# Minibinder mutations against a bacterial ArsR-family transcriptional regulator

The target is a bacterial transcriptional regulator of the ArsR family.

Target sequence: MEFDSAISAFSALSQETRLQALRLLVKKGPGGLSAGALAEALGVSAPTMSFHLKELANAGLVLSRKTGRSVIYAADYAGVRALVDFLLADCCQGDPRLCGPYVIKEKQETAV

Starting binder: SEEDEEMLKFLITLTYLRLIEQGRYKNFKEAKDFIKDFAKNTKNKRYKSIAKFALKTLDKLEKKQ

The two are predicted to dock like this:
Amino acid sequence: MEFDSAISAFSALSQETRLQALRLLVKKGPGGLSAGALAEALGVSAPTMSFHLKELANAGLVLSRKTGRSVIYAADYAGVRALVDFLLADCCQGDPRLCGPYVIKEKQETAV
Amino acid sequence: SEEDEEMLKFLITLTYLRLIEQGRYKNFKEAKDFIKDFAKNTKNKRYKSIAKFALKTLDKLEKKQ
């Protein structure tokens, strides 16, 4: 995953409605949820939910599929994996004194 | 898969921490409850360590209110 794409993906997730939508999709699992079901559960309008789902899809964090007349959204685990791998590397290497020392410090303290 | 679910929950954990640190989310209880459950149940030691660090950070931020 390219650096600019990773920053855009994490930024797309860093919004309350989009975070809560992703939480519901985790809870539902691979079966997913329609935009209407997400909108109802989160108390937002259908157009607002559709906008947020497009933002997440453009960021590679959700996928859609047709099931009859419905469009079902689920987490894009390939995109999630790419972002998580980047964030773990960036967290440990991009600012190694803040992120890396905490993780390294626990290993060093255990390994002494 | 179980691994895929853990990766997604980890991403949500980091996002809660980021939003609360930025003052863009105020529901500390919801964030801490999610992260505590994740830390308890994850099989990934690195995720667990980072989740516990996130909880300590949220505790400090909540006390500064």

All structures and outcomes here are computed predictions that no experiment has verified.

## 1. L8->F and R46->V

This candidate is predicted to bind about as well as the starting design, which remains the current lead. In the binder's first helix, L8 rests against target L22, V26, Y77 and V80. Phenylalanine keeps the last three and trades L22 for A75. In the third helix, valine gives up R46's hydrogen bond to the target's L88 backbone, suggesting that this bond is dispensable or its loss is offset.

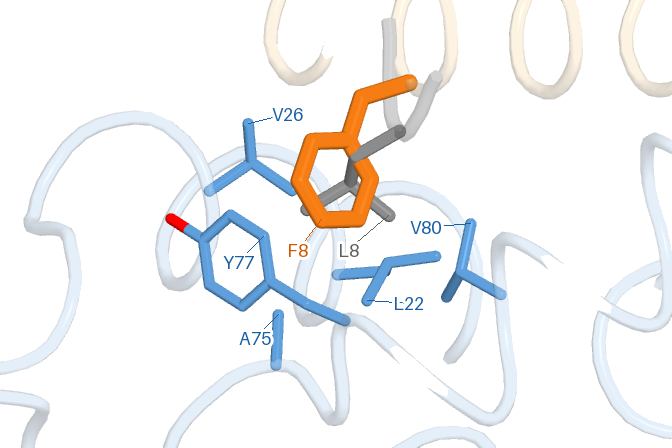
L8->F near target L22, V26, Y77 and V80, with the old side chain gray, the new one orange and target residues blue. Each close-up shows one of several predicted models, with close polar atoms joined by dashes; the text follows the consensus of the predictions, so the two can differ.

## 2. L8->E and T15->Y

Engagement with the target likely fades sharply, and the model finds no reliable binding arrangement. Glutamate brings a charge to position 8's greasy patch, while tyrosine adds a large ring where T15 fits against target L13 and L19. Either could be responsible.

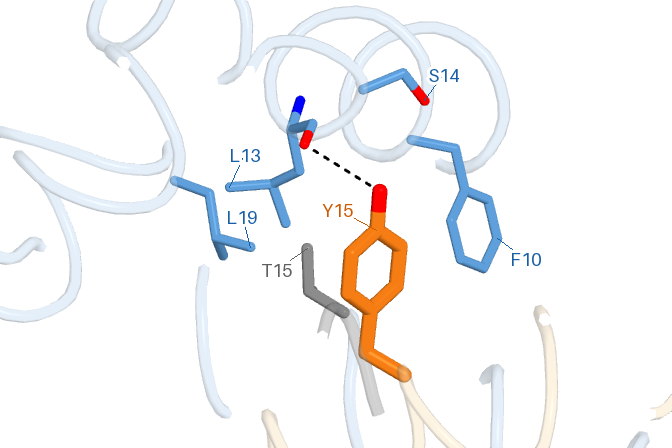
T15->Y near target F10, L13, S14 and L19.

## 3. L8->M and E30->R

These mutations are expected to make the binder less potent, and its placement becomes uncertain. Methionine keeps position 8 hydrophobic. In the second helix, E30 hydrogen-bonds to target Q20 and forms a salt bridge with R23, so an arginine there would face a like charge. That makes the charge reversal a plausible, though untested, cause.

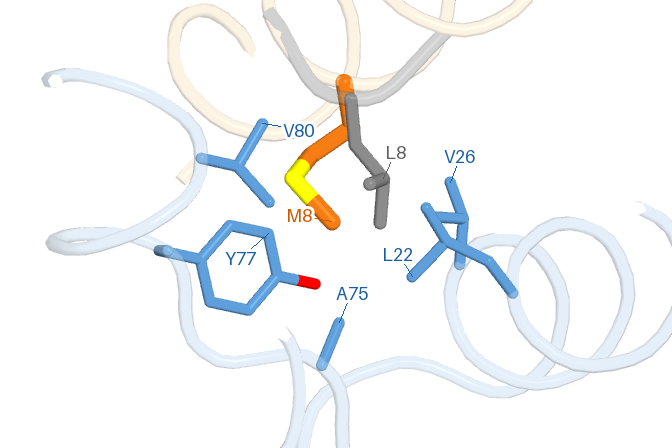
L8->M near target L22, V26, Y77 and V80.

## 4. F10->N and F53->W

Predicted affinity drops steeply, with no trustworthy complex to inspect. The binder's F10 covers target V84 and L88, a nonpolar surface poorly suited to small, polar asparagine. F53, in the third helix, has no consistent target contact to lose, though tryptophan's bulk could also matter.

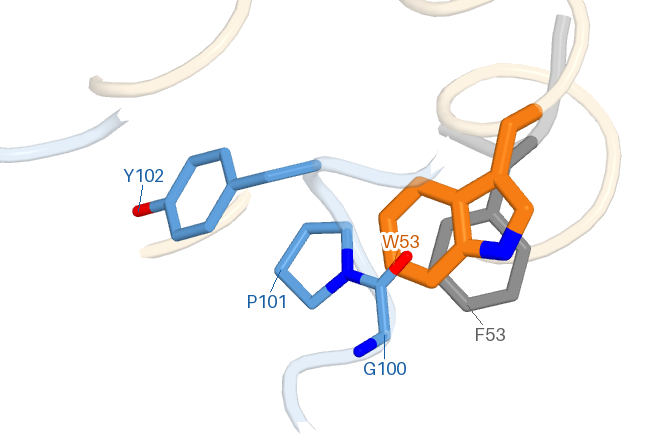
F53->W near target G100, P101 and Y102.

## 5. F53->L

Modelled binding holds, so the current lead stays. Leucine picks up target E106, while binder I12 loses target V26 and binder R18 loses target S14. Position 53 apparently does not need an aromatic ring.

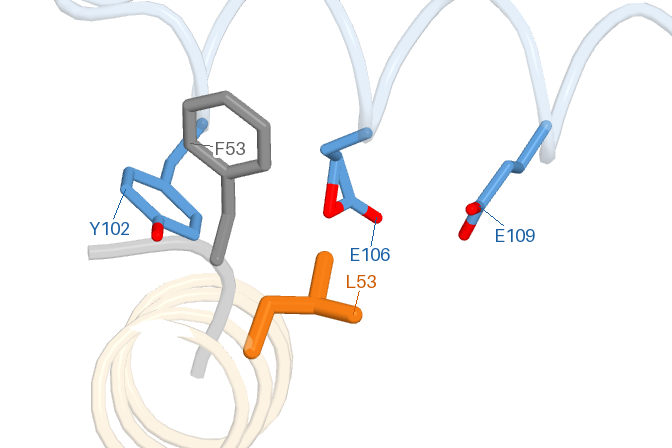
F53->L near target Y102, E106 and E109.

## 6. L8->K and Y47->W

The predicted interface is far worse than the current lead's, and the binder cannot be placed reliably. Lysine puts a positive charge into position 8's hydrophobic site, and tryptophan enlarges the third-helix side chain touching target V84. Both charges have now accompanied large losses at position 8, although neither was tested alone.

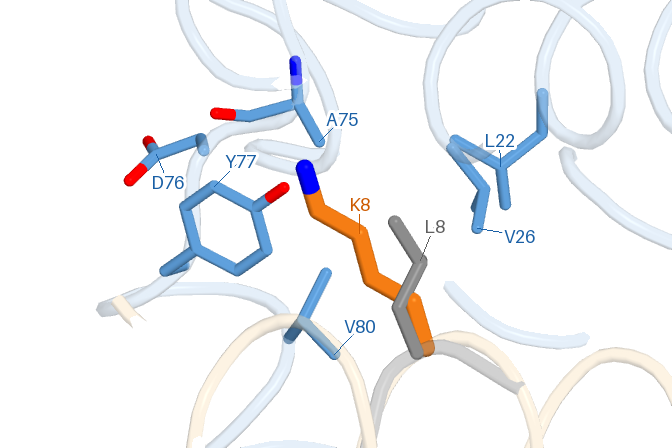
L8->K, overlaid on the earlier design's pose, near target L22, V26, Y77 and V80.

## 7. Y16->Q

This candidate is predicted to be a weaker binder, with an uncertain docking position. Y16, in the first helix, lies against target L19 and R23 and hydrogen-bonds to R23. Glutamine can also form hydrogen bonds, so this single mutation suggests that the ring's surface or reach matters.

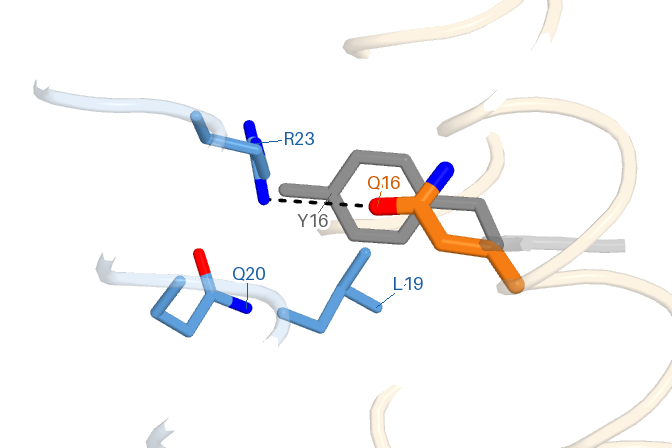
Y16->Q near target L19, Q20 and R23.

## 8. D4->E and R18->H

Engagement likely intensifies, and this candidate becomes the current lead. Both mutations sit in the first helix. The longer E4 preserves the contact with target Y77 and the salt bridge to R81. H18 stays against target F10 but loses arginine's contact with S14. The contacts do not explain the gain, and neither mutation can take sole credit.

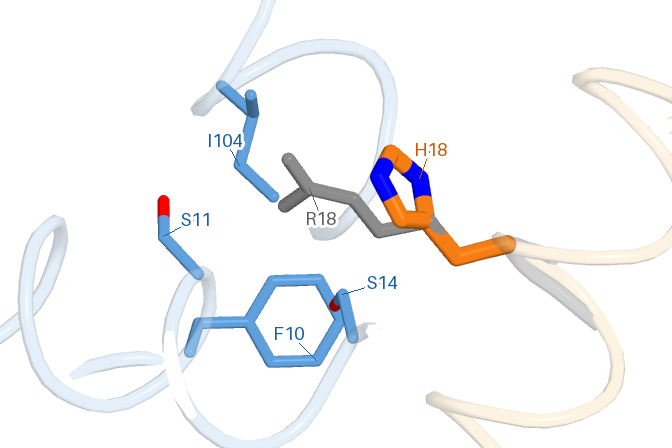
R18->H near target F10, S14 and I104.

## 9. Y25->K and I50->M

The pair is predicted to reduce potency and is set aside. In the loop after the first helix, Y25 leans on target E16 and hydrogen-bonds to Q20, whereas lysine finds no lasting partner. In the third helix, methionine swaps I50's contact with target P96 for L88 and C99.

Binder K26 and N27 gain polar interactions with target E16, but binder R24 loses its hydrogen bond to the target's S14 backbone, and some packing disappears elsewhere. The new contacts apparently fail to compensate.

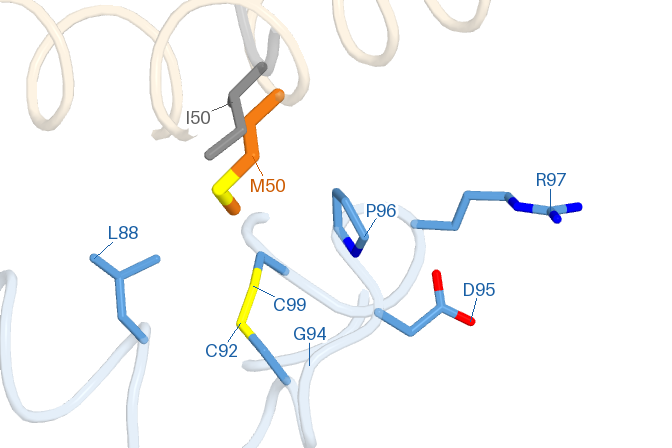
I50->M near target L88, P96 and C99.

## 10. L14->M and L17->D

Predicted affinity goes down heavily, and no dependable pose emerges. Binder L14 only grazes target F10 and L87, and L17 has no regular target contact, so lost contacts explain little. Aspartate is a poor helix former and costly to bury, so it may disturb the first helix itself.

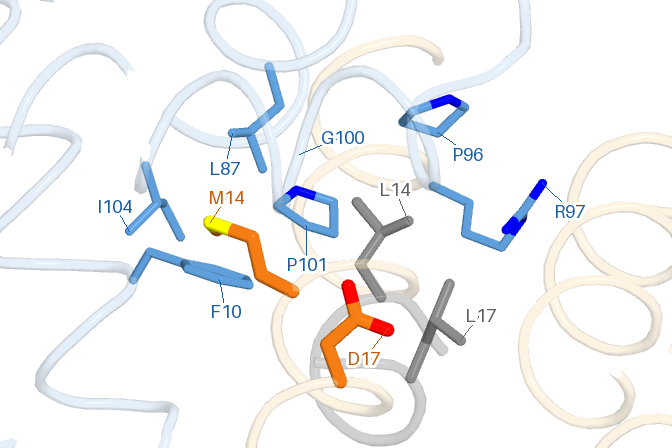
L14->M and L17->D, overlaid on the earlier design's pose, near target F10, L87 and P101.

## 11. H18->N

Computed binding is about unchanged, and H18 stays. Asparagine keeps the contact with target F10 and adds a hydrogen bond to S14. That bond may merely replace one that either group would make with water.

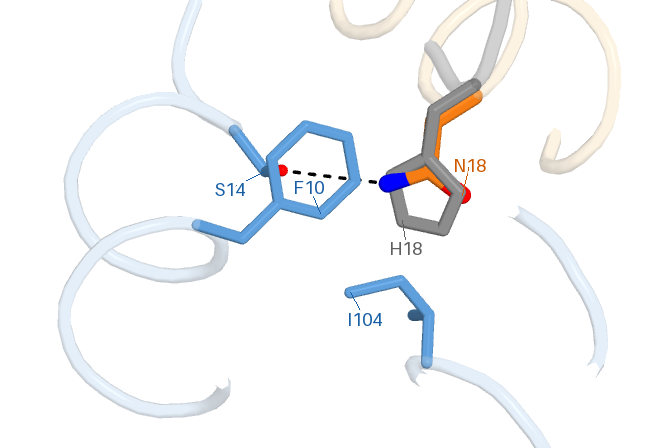
H18->N near target F10, S14 and I104.

## 12. H18->W

This interface is likely on a par with the current lead's, so H18 again stays. Tryptophan retains target F10 and reaches P101, I104 and K105. Elsewhere the binder gains contacts with target G100 and C91, but its E4 loses the salt bridge to R81. Position 18 seems to accept very different sizes without rewarding extra contact.

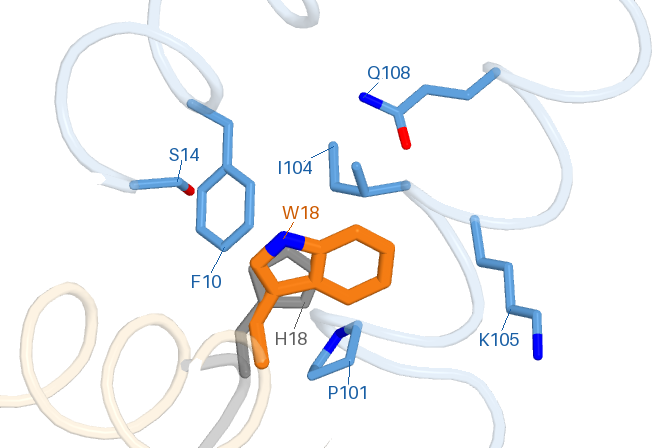
H18->W near target F10, P101, I104 and K105.

## 13. E30->D

This candidate is predicted to be a stronger binder and becomes the current lead. Aspartate makes the same hydrogen bond to target Q20 and salt bridge to R23 as glutamate. The gain belongs to this mutation alone, though the partners are unchanged. Perhaps the shorter acid gives up less flexibility on binding.

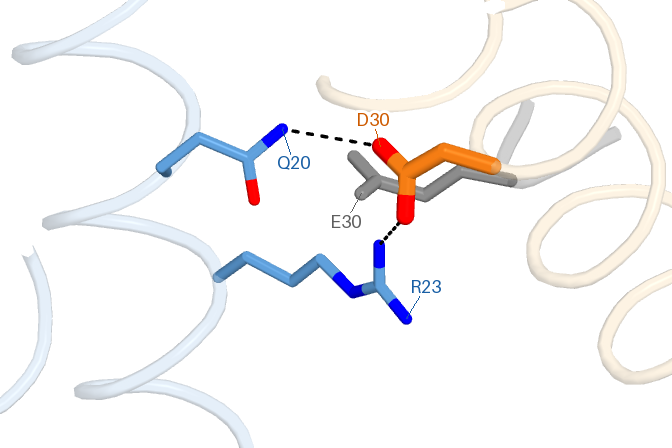
E30->D near target Q20 and R23.

## 14. L8->V and L14->I

Engagement likely intensifies greatly, and both mutations enter the current lead. The smaller V8 still touches target L22, V26, Y77 and V80. I14 settles against target F10, which leucine only brushed. Binder E5 gains target V26, while binder E3 loses a salt bridge to R81 and binder L11 loses target F10.

These compact, branched side chains may seat the first helix more snugly, but their individual contributions are unknown.

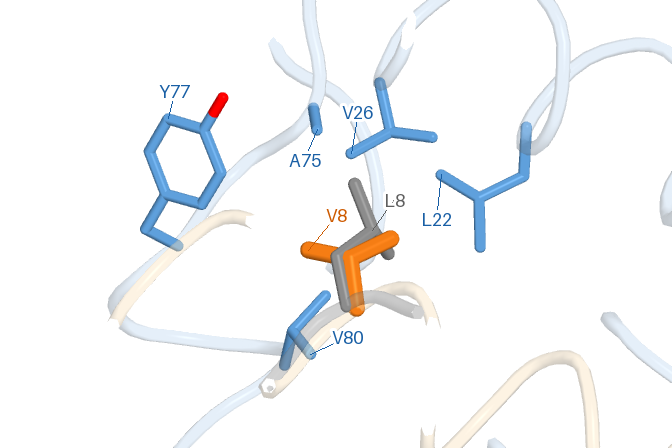
L8->V near target L22, V26, Y77 and V80.

## 15. M7->K and Y16->R

These mutations are expected to leave the binder far less potent, and they are dropped. M7, in the first helix, spans target Y77, V80, R81 and V84, of which lysine keeps only the last two. Binder R16 forms a salt bridge with target E16 but gives up tyrosine's packing on target L19 and its hydrogen bonds to Q20 and R23.

The binder shifts, and its D30 loses the bond to target Q20. Both new positive charges replace residues next to target arginines, which may add to the penalty.

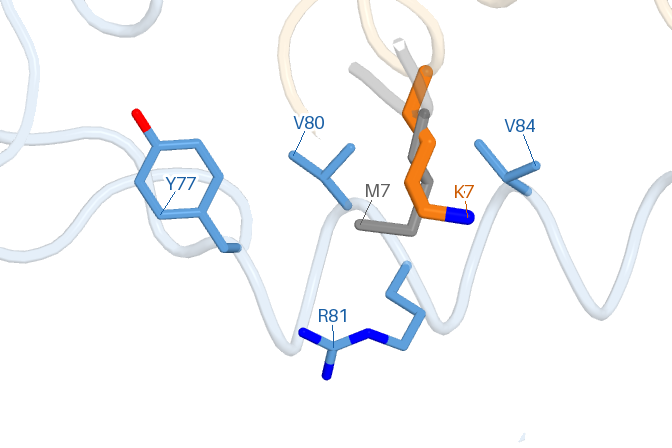
M7->K near target Y77, V80, R81 and V84.

## 16. E4->Y and E21->R

Predicted affinity goes down, so the current lead stays. Y4 touches target Y77 just as E4 does. At the far end of the first helix, position 21 trades a glancing contact with target R97 for one with E106. The contacts offer no clear cause, though removing two acids near target R81 and R97 could weaken electrostatic attraction.

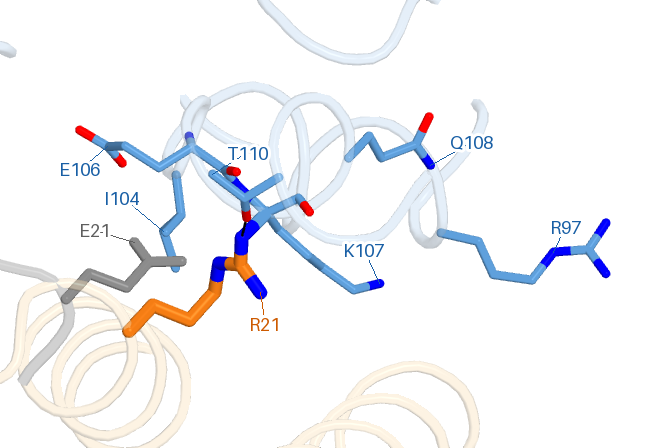
E21->R near target R97, I104 and E106.

## 17. S49->R and F53->W

Modelled binding holds, and neither third-helix mutation is kept. R49 skims target P96, where serine had no stable contact. W53 exchanges phenylalanine's contact with target P101 for R97 and Y102, while binder M7 loses target V80 and V84. Tryptophan being tolerated here points toward F10->N as the problem in candidate 4, although the backgrounds differ.

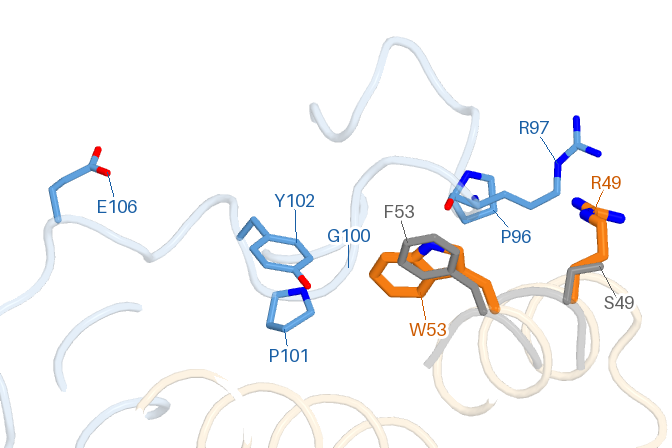
F53->W and S49->R near target P96, R97, P101 and Y102.

## 18. T15->Y and Y25->N

The predicted interface is far worse than the current lead's, with no convincing bound arrangement. Asparagine removes the ring that rests on target E16, and tyrosine again replaces the small threonine against target L13 and L19. Crowding at position 15 would fit both this result and candidate 2, but each includes a second suspect.

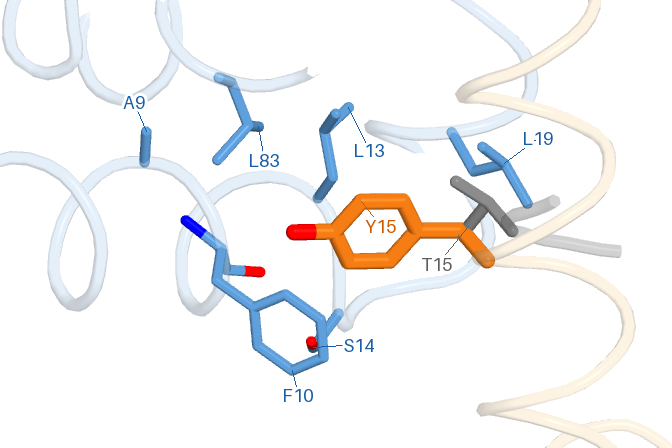
T15->Y near target F10, L13, S14 and L19.

## The resulting design and what the target wants

The best design is candidate 14, carrying D4->E, L8->V, L14->I, R18->H and E30->D. It is predicted to bind far better than the starting design, with a confidently modelled interface.

Final binder: SEEEEEMVKFLITITYLHLIEQGRYKNFKDAKDFIKDFAKNTKNKRYKSIAKFALKTLDKLEKKQ

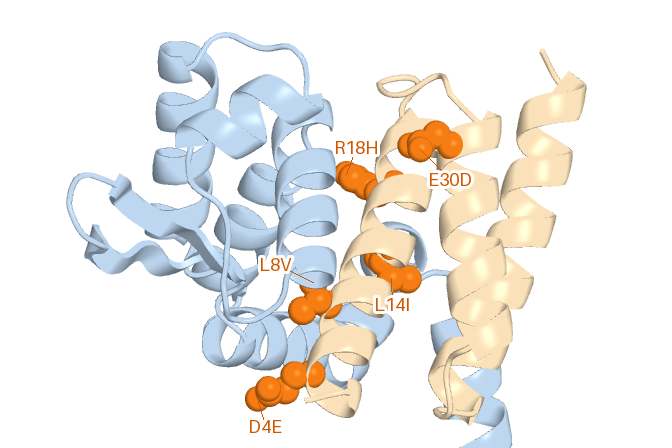
The final complex, with the target pale blue, the binder pale orange and side chains that differ from the start as orange spheres.

The predictions favor a first helix with a closely fitting hydrophobic face. Binder M7 and V8 cover the patch around target V26, Y77 and V80, while binder F10 covers V84 and L88. Binder L11, I12 and T15 continue the strip across target L13, L19, L22 and L83. The largest gain pairs valine at 8 with isoleucine at 14, the latter against target F10.

Around target Q20 and R23, the predictions favor tyrosine at binder position 16 and a short acid at 30, both supported by single mutations. Keeping Y25 against target E16 and acids at 4 and 21 also looks preferable, on weaker evidence. Positions 18 and 53 tolerate variety, but extra contacts there bring no predicted gain.

The predictions argue against charges at binder positions 7, 8 and 17, a small polar residue at 10, a bulky ring at 15, and arginine at 16 or 30. These warnings all come from paired mutations, so the blame for each remains an inference.